# A nanobody against a putative lumazine-binding protein

The target is a putative lumazine-binding protein from Bacteroidota, possibly a single domain of it: MKKLVLILALTLCFDCFSQEVENMEVEAVETVVNQFFEALEKQDTVLLKQVAFMEGQIWTVNNTVSPPRHRMRFFTDDLKSLISKNSYLETAKSMDVKIHVGMAMAWVPYEFRLNGEFSHCGVDVFTLVKKEDAWKIVNLSYTIDKEGCDHGV

The starting binder is a nanobody (VHH): QVQLVESGGGVVQAGGSLRLSCAASGSISKTDDMAWYRQAPGNVRRLVAAIAYSRRFTNYEDSVRGRFTISRDNAENTVSLQMNSLKPEDTAIYYCNVESAPVGSGPGKDSWGQGTQVTVSS

Computed backbone of the complex, before any changes:
Amino acid sequence: MKKLVLILALTLCFDCFSQEVENMEVEAVETVVNQFFEALEKQDTVLLKQVAFMEGQIWTVNNTVSPPRHRMRFFTDDLKSLISKNSYLETAKSMDVKIHVGMAMAWVPYEFRLNGEFSHCGVDVFTLVKKEDAWKIVNLSYTIDKEGCDHGV
Amino acid sequence: QVQLVESGGGVVQAGGSLRLSCAASGSISKTDDMAWYRQAPGNVRRLVAAIAYSRRFTNYEDSVRGRFTISRDNAENTVSLQMNSLKPEDTAIYYCNVESAPVGSGPGKDSWGQGTQVTVSS
């Protein structure tokens, strides 16, 4: 009986440890995404270079025009334009992270304020890779919406 | 502020050609997209073609693909639209557009010209 109880306790401890490791990776991804928003708000070019792969792509789906307009740019384009007289504030409403080994995706409903005023809402979709024990953003795809901005978190 | 001046509109017979040009002045960034939109009577303004600063990324409305060609001269901050094989349904006011580059998940800011009329007679 004592050996069986010890074996059951060890298996429960292993499951707790495995859950802690998974939670730590999710938190690490969330930190990188939040640092991207921080780099935008503070106009911090050093932080932007740390969290994003500069050759990574950014795709925009602008739903406020007819037909919807798509455009593509690179994170190096954001680096060039980051320092500005404008004030940018991007706020996540929620964040849903999926991880598979060295890859992650974050689904992030958001609101954007330009110079203190509401600009638009949408969804950010981040793709991240783990390189040298750090998560980095390799792609951002996002929508620009002005209708239905009270989507669920 | 960006100021946009269109030219090259007019009346042309079906099957003919026109070349629209737009000169942009003021605060133009090397990351700004340039475009042509059109608006037919009773309709909303619609994208015709867009071109990135790199000139490697272009978008065309399906009905103009293969007939219209967008180009830009980044040294002169001009965008042009070569319109070949014109049809009566191409009749519209054509507007030059500059969209400032977004930052983060930010919006572009649109600047518009006053428009130039294109009329294609059958």

Residues are numbered sequentially along each chain, not by an antibody scheme. All structures and outcomes here come from computation rather than measurement.

The site has two neighboring parts. A target strand presents Arg69, Arg71 and Arg73, and the binder's Asp33 and Glu99 form salt bridges along it. Beside it, binder residues 103–107 of CDR3 reach into a pocket lined by the target's Leu40, Leu82, Tyr88, Glu90, Tyr110, His120, Asp124 and Tyr142. Each variant mutates the binder and is compared with the baseline, the best design so far.

## CDR2 and the CDR3 tip

The variant with Phe57→Met and Val103→Tyr is predicted to bind far worse than the baseline. Phe57 rests on target Met72, and Val103 nestles among target Leu40, Ser81, Leu82 and Tyr88. The variant cannot be placed reliably, perhaps because tyrosine is too bulky for the valine's niche.

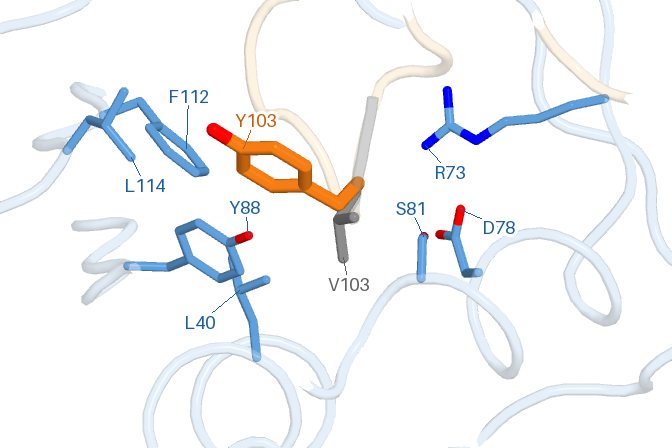
Val103→Tyr near target Leu40, Ser81 and Tyr88, with the old side chain gray, the new one orange and target residues blue. In every panel, a dashed line is a polar contact in that particular model; some don't hold up in repeat predictions, and the text doesn't count them.

With Glu99→Arg and Gly106→Pro, the modelled interaction is severely undermined, and no dependable pose emerges. Glu99 pairs with target Arg69 and Arg71, which would probably repel an arginine. Proline also constrains the backbone through which Gly106 hydrogen-bonds to target Tyr142.

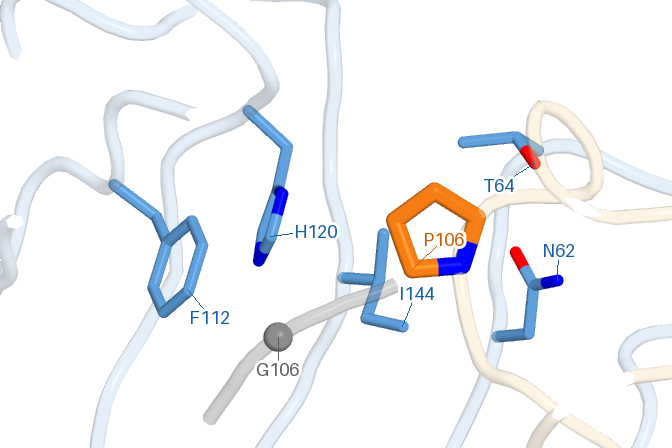
Gly106→Pro, overlaid on the earlier design's pose, near target Phe112, His120 and Ile144.

Next come Arg55→Gly, Phe57→Leu and Pro102→Gly. Predicted binding is enhanced, and this becomes the baseline. Position 55 has no stable contact either way. Leu57 trades target Met72 for Trp59 and Arg71. Where Pro102 packs against target Arg71 and Arg73, glycine makes a backbone hydrogen bond to Arg73, and binder Glu99 gains one to Arg71. A freer loop may fit the strand better, though no mutation is isolated.

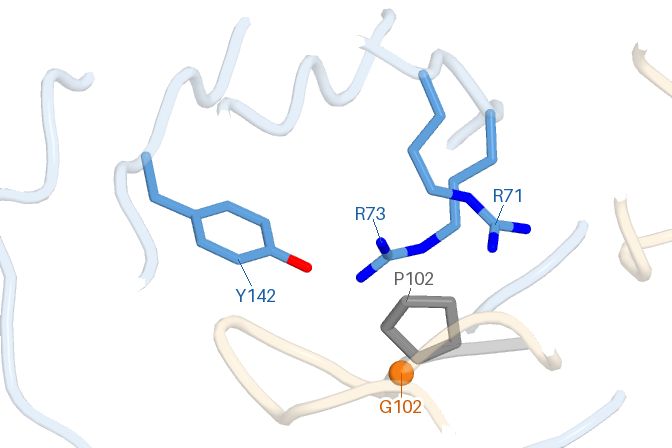
Pro102→Gly beside target Arg71, Arg73 and Tyr142.

Asn59→Thr, Ser105→Asp and Pro107→Leu leave the predicted hold about as it was, so the baseline stays. Thr59 loses the hydrogen bond to target His70. Ser105 hydrogen-bonds to target Glu90 and Asp124, whereas aspartate brings its own negative charge near them while still packing on Tyr110 and Tyr142. Leu107 keeps target His120 and exchanges Phe112 for Ile144. Gains and losses may cancel.

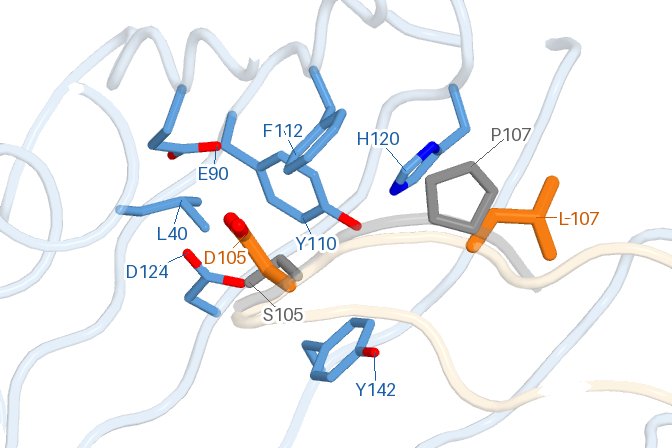
Ser105→Asp and Pro107→Leu among target Glu90, Phe112, His120 and Asp124.

The variant with Ser105→Arg, Gly106→Glu and Pro107→Trp is a far worse binder in the prediction, with no trustworthy placement. Arginine might seem suited to target Glu90 and Asp124, but three compact residues that touch the pocket all grow at once, and crowding is a plausible cause.

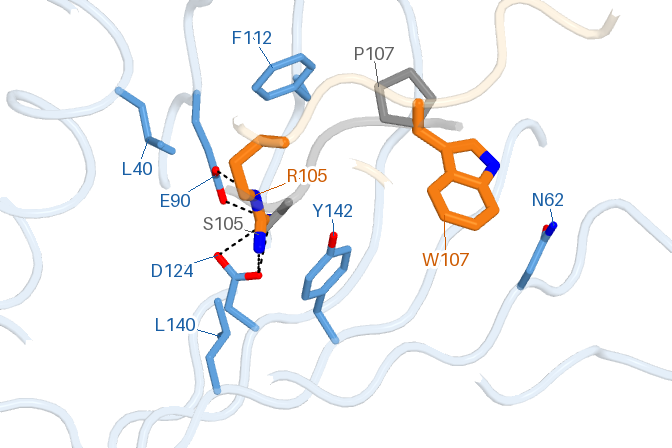
Ser105→Arg and Pro107→Trp with target Glu90, Phe112, Asp124 and Tyr142.

Gly102→Arg and Gly104→Arg greatly weaken the computed interaction, leaving the pose uncertain. Both glycines hydrogen-bond through their backbones to target Arg73, and Gly104 also reaches Asp78 and Tyr142. Long, positive side chains probably obstruct so close an approach to an arginine.

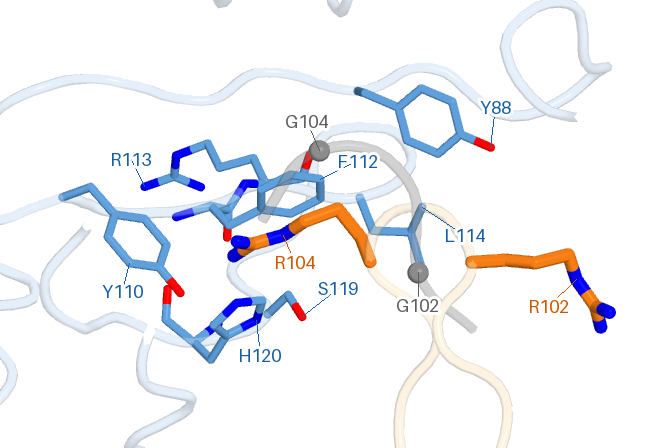
Gly104→Arg and Gly102→Arg, overlaid on the earlier design's pose, near target Tyr88, Tyr110 and Phe112.

## The arginine strand and the pocket rim

Here Asp33→Glu is paired with the reversion Leu57→Phe. Predicted binding is diminished. Asp33 bridges target Arg69 and Arg71, but the longer glutamate keeps only Arg69. Phe57 lacks leucine's contacts with target Trp59 and Arg71, and binder Ser100 loses its backbone bond to Arg71. That arginine's loss of partners may explain the decline.

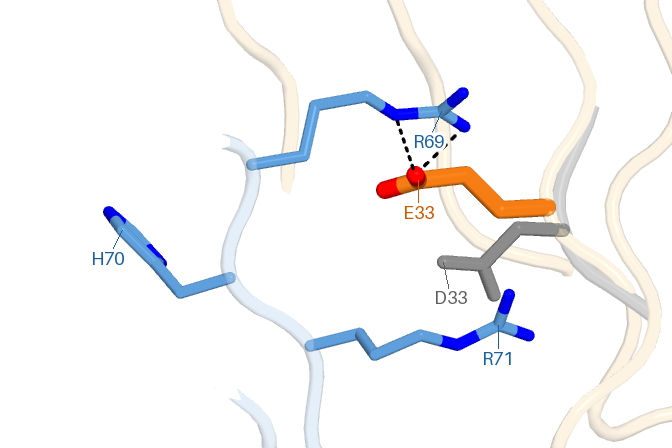
Asp33→Glu facing target Arg69, His70 and Arg71.

Pro107→Arg and Asp110→Glu tighten the modelled hold, and both are carried forward. Arg107 keeps target His120, exchanges Phe112 for Ile144 and hydrogen-bonds to Thr64, despite the nearby positive Lys146. Leucine also reaches Ile144 without a net gain, so the polar tip may matter. Neither acid at binder position 110 makes a lasting contact here, and Gly104 loses its bond to target Tyr142, so the contacts explain the gain only partly.

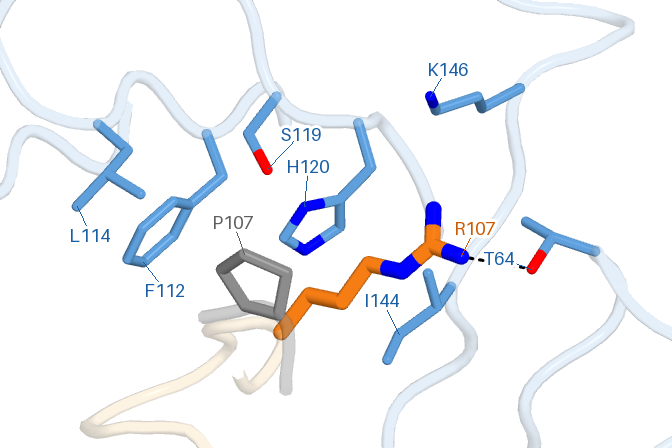
Pro107→Arg near target Thr64, His120, Ile144 and Lys146.

The Asn59→Thr, Val103→Met and Gly104→Arg variant is expected to bind far worse. Arg104 forms salt bridges with target Glu90 and Asp124, but gives up glycine's backbone bonds to Arg73 and Asp78. Met103 loses target Leu40 and Tyr88, while Thr59 moves from His70 to Pro67 and Arg69. The new salt bridges appear to come at the cost of the loop's fit.

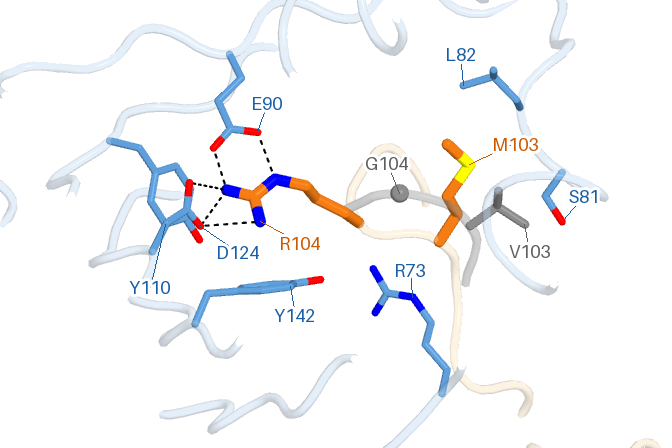
Gly104→Arg and Val103→Met, with the old binder overlaid on the new pose, near target Arg73, Leu82, Glu90 and Asp124.

With Ala50→Arg and Gly104→Asn, the predicted interaction deteriorates sharply and has no credible pose. Ala50 lies against target Arg69, so arginine would bring like charges together. Even asparagine may be too large at position 104, although either mutation could be responsible.

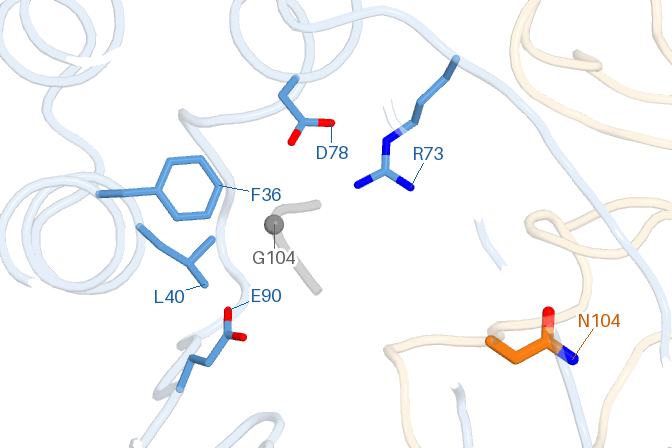
Gly104→Asn, overlaid on the earlier design's pose, near target Leu40, Arg73 and Asp78.

Now consider Asp33→Gln with Ala35→Gln. Computed binding is reduced. Gln35 hydrogen-bonds to target Arg69, which alanine only grazes, but binder Asn97 loses its own bond there. Gln33 still packs on target Arg71 without aspartate's salt bridges. A neutral amide seems a poor substitute for a charge here.

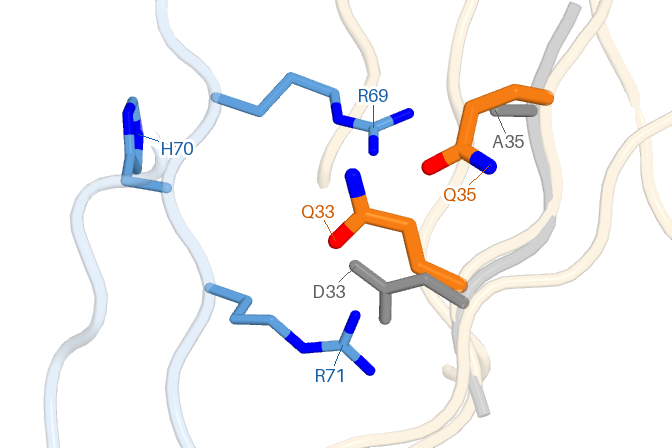
Asp33→Gln and Ala35→Gln beside target Arg69, His70 and Arg71.

Ala35→Gly and Asn59→Tyr loosen the predicted hold. Gly35 no longer reaches target Arg69, and Tyr59 only brushes Pro67 and Pro68 instead of bonding to His70. Binder Tyr37 and Asn97 also lose hydrogen bonds to Arg69. Since the His70 bond disappears without net harm in the first Thr59 variant, disturbance around Arg69 is the likelier cause.

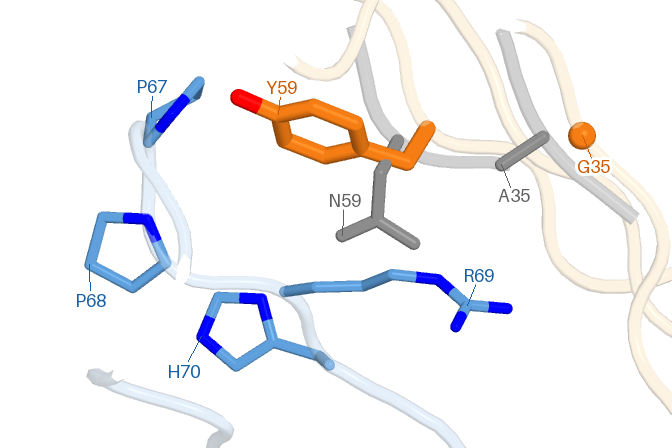
Asn59→Tyr and Ala35→Gly along target Pro67, Pro68, Arg69 and His70.

## CDR1 and the length of CDR3

The Thr31→Phe and Lys109→Phe variant is modelled as a worse binder. Phe31 keeps threonine's backbone bond to target Arg71 and its packing on Asp77. Phe109 touches target Leu114, where lysine has no regular partner. Binder Leu57 loses target Arg71, and Asn59 its bond to the His70 backbone, but the contacts offer no clear explanation.

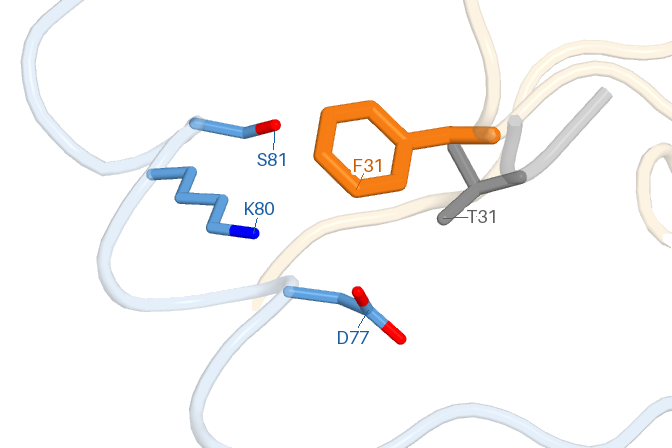
Thr31→Phe near target Asp77, Lys80 and Ser81.

Asp33→Phe, Gly102→Asp and Gly104→Phe badly undermine the predicted interaction, and no pose is convincing. Phe33 cannot form salt bridges with target Arg69 and Arg71. Both glycines also acquire side chains where the backbone meets target Arg73, which probably disrupts the loop despite aspartate's complementary charge.

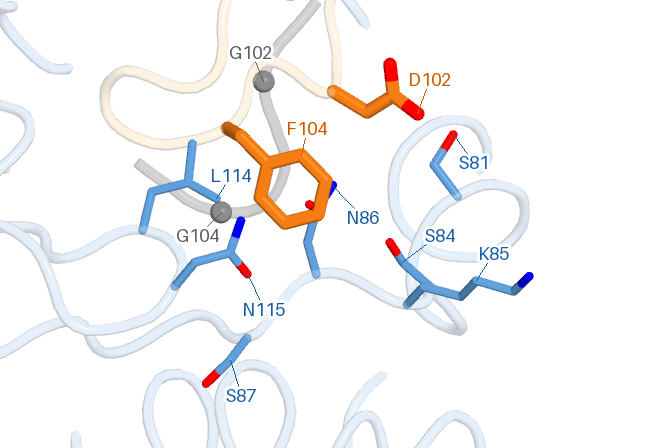
Gly104→Phe and Gly102→Asp, overlaid on the earlier design's pose, near target Ser81, Asn86 and Leu114.

Next are Thr31→Asn and Ser100→Pro. Predicted binding improves, giving a new baseline. Both positions keep their backbone bonds to target Arg71, though Asn31 leaves Asp77. Binder Glu99 gains a hydrogen bond to target Asn62, and Gly104 regains Tyr142, while Tyr37, Leu57 and Asn59 each shed a contact. Proline may steady CDR3, but its share of the gain is not isolated.

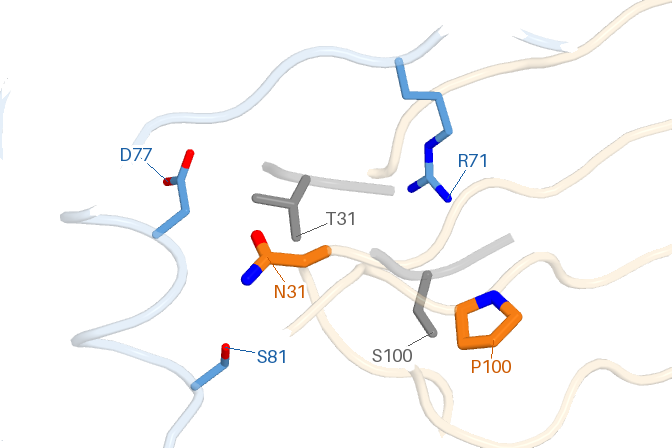
Thr31→Asn and Ser100→Pro with target Arg71, Asp77 and Ser81.

Asn31→Lys and Ser105→Ala leave the computed hold far looser. Lys31 loses the bond to target Arg71 and sits near the like-charged Lys80. Without serine's hydroxyl, Ala105 loses target Glu90 and Asp124, and its backbone shifts from Tyr110 and His120 to Arg73 and Tyr142. Given the tolerated aspartate, a small polar group may be what seats this position.

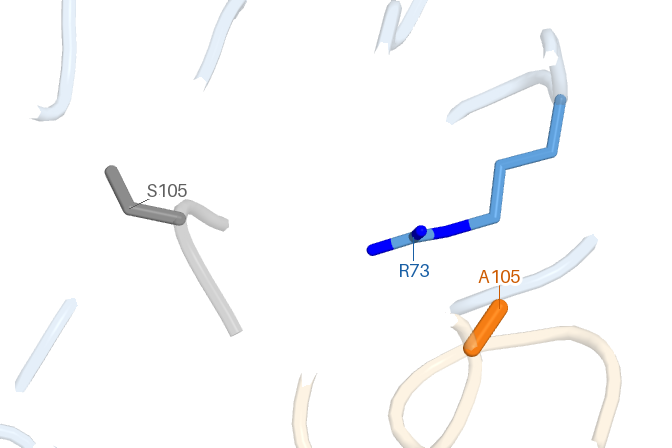
Ser105→Ala, with the old binder overlaid on the new pose, near target Arg73.

The Glu99→Leu, Gly102→Lys and Arg107→Gly variant is predicted to bind far worse and cannot be positioned with confidence. Leucine cannot replace Glu99's bonds to target Asn62, Arg69 and Arg71. Lys102 adds positive charge where glycine skims target Arg73, and Gly107 has no side chain to rest on Ile144. Any of these could contribute.

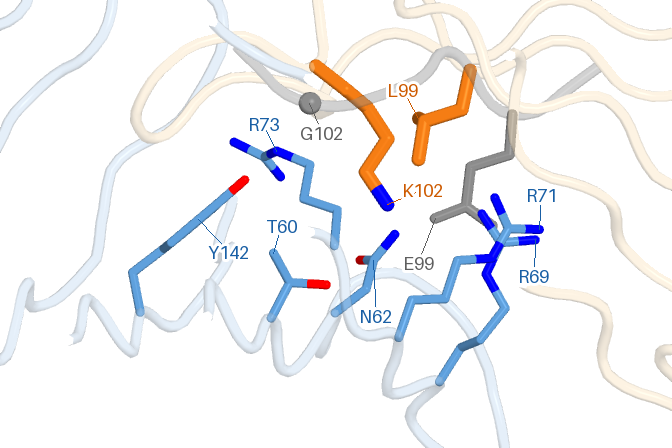
Gly102→Lys and Glu99→Leu near target Asn62, Arg69, Arg71 and Arg73.

## The whole interface

The best design carries Thr31→Asn, Arg55→Gly, Phe57→Leu, Ser100→Pro, Pro102→Gly, Pro107→Arg and Asp110→Glu. It is predicted to bind far better than the start, with a confidently modelled interface in which binder Glu110 now pairs with target Lys146.

Its sequence is: QVQLVESGGGVVQAGGSLRLSCAASGSISKNDDMAWYRQAPGNVRRLVAAIAYSGRLTNYEDSVRGRFTISRDNAENTVSLQMNSLKPEDTAIYYCNVEPAGVGSGRGKESWGQGTQVTVSS

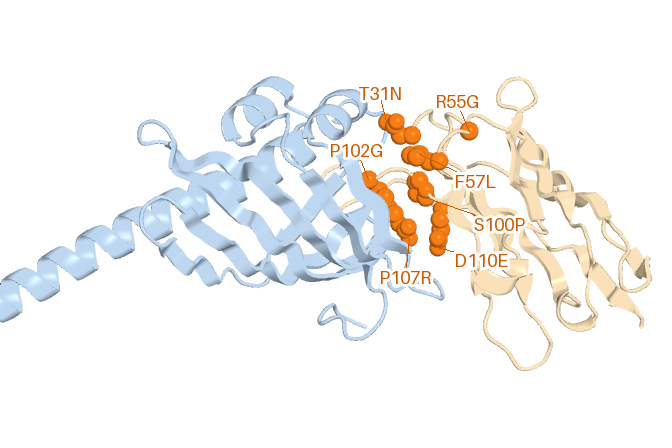
The final complex, with the target pale blue, the binder pale orange and side chains that differ from the start as orange spheres.

Because mutations come in groups, lessons about single positions remain inferences. Facing target Arg69 and Arg71, the predictions favor acids on the binder, specifically Asp33 and Glu99, supported by backbone bonds from positions 31 and 100. In the pocket they favor a compact CDR3 tip: glycines at 102, 104 and 106, valine at 103 against target Leu40, Leu82 and Tyr88, and a small polar residue at 105, where serine bonds to target Glu90 and Asp124. Position 107 has room for a longer side chain against target Ile144.

The predictions disfavor removing those two acids, adding positive charge beside the target's arginines, and enlarging the CDR3 tip, even for the sake of a new salt bridge.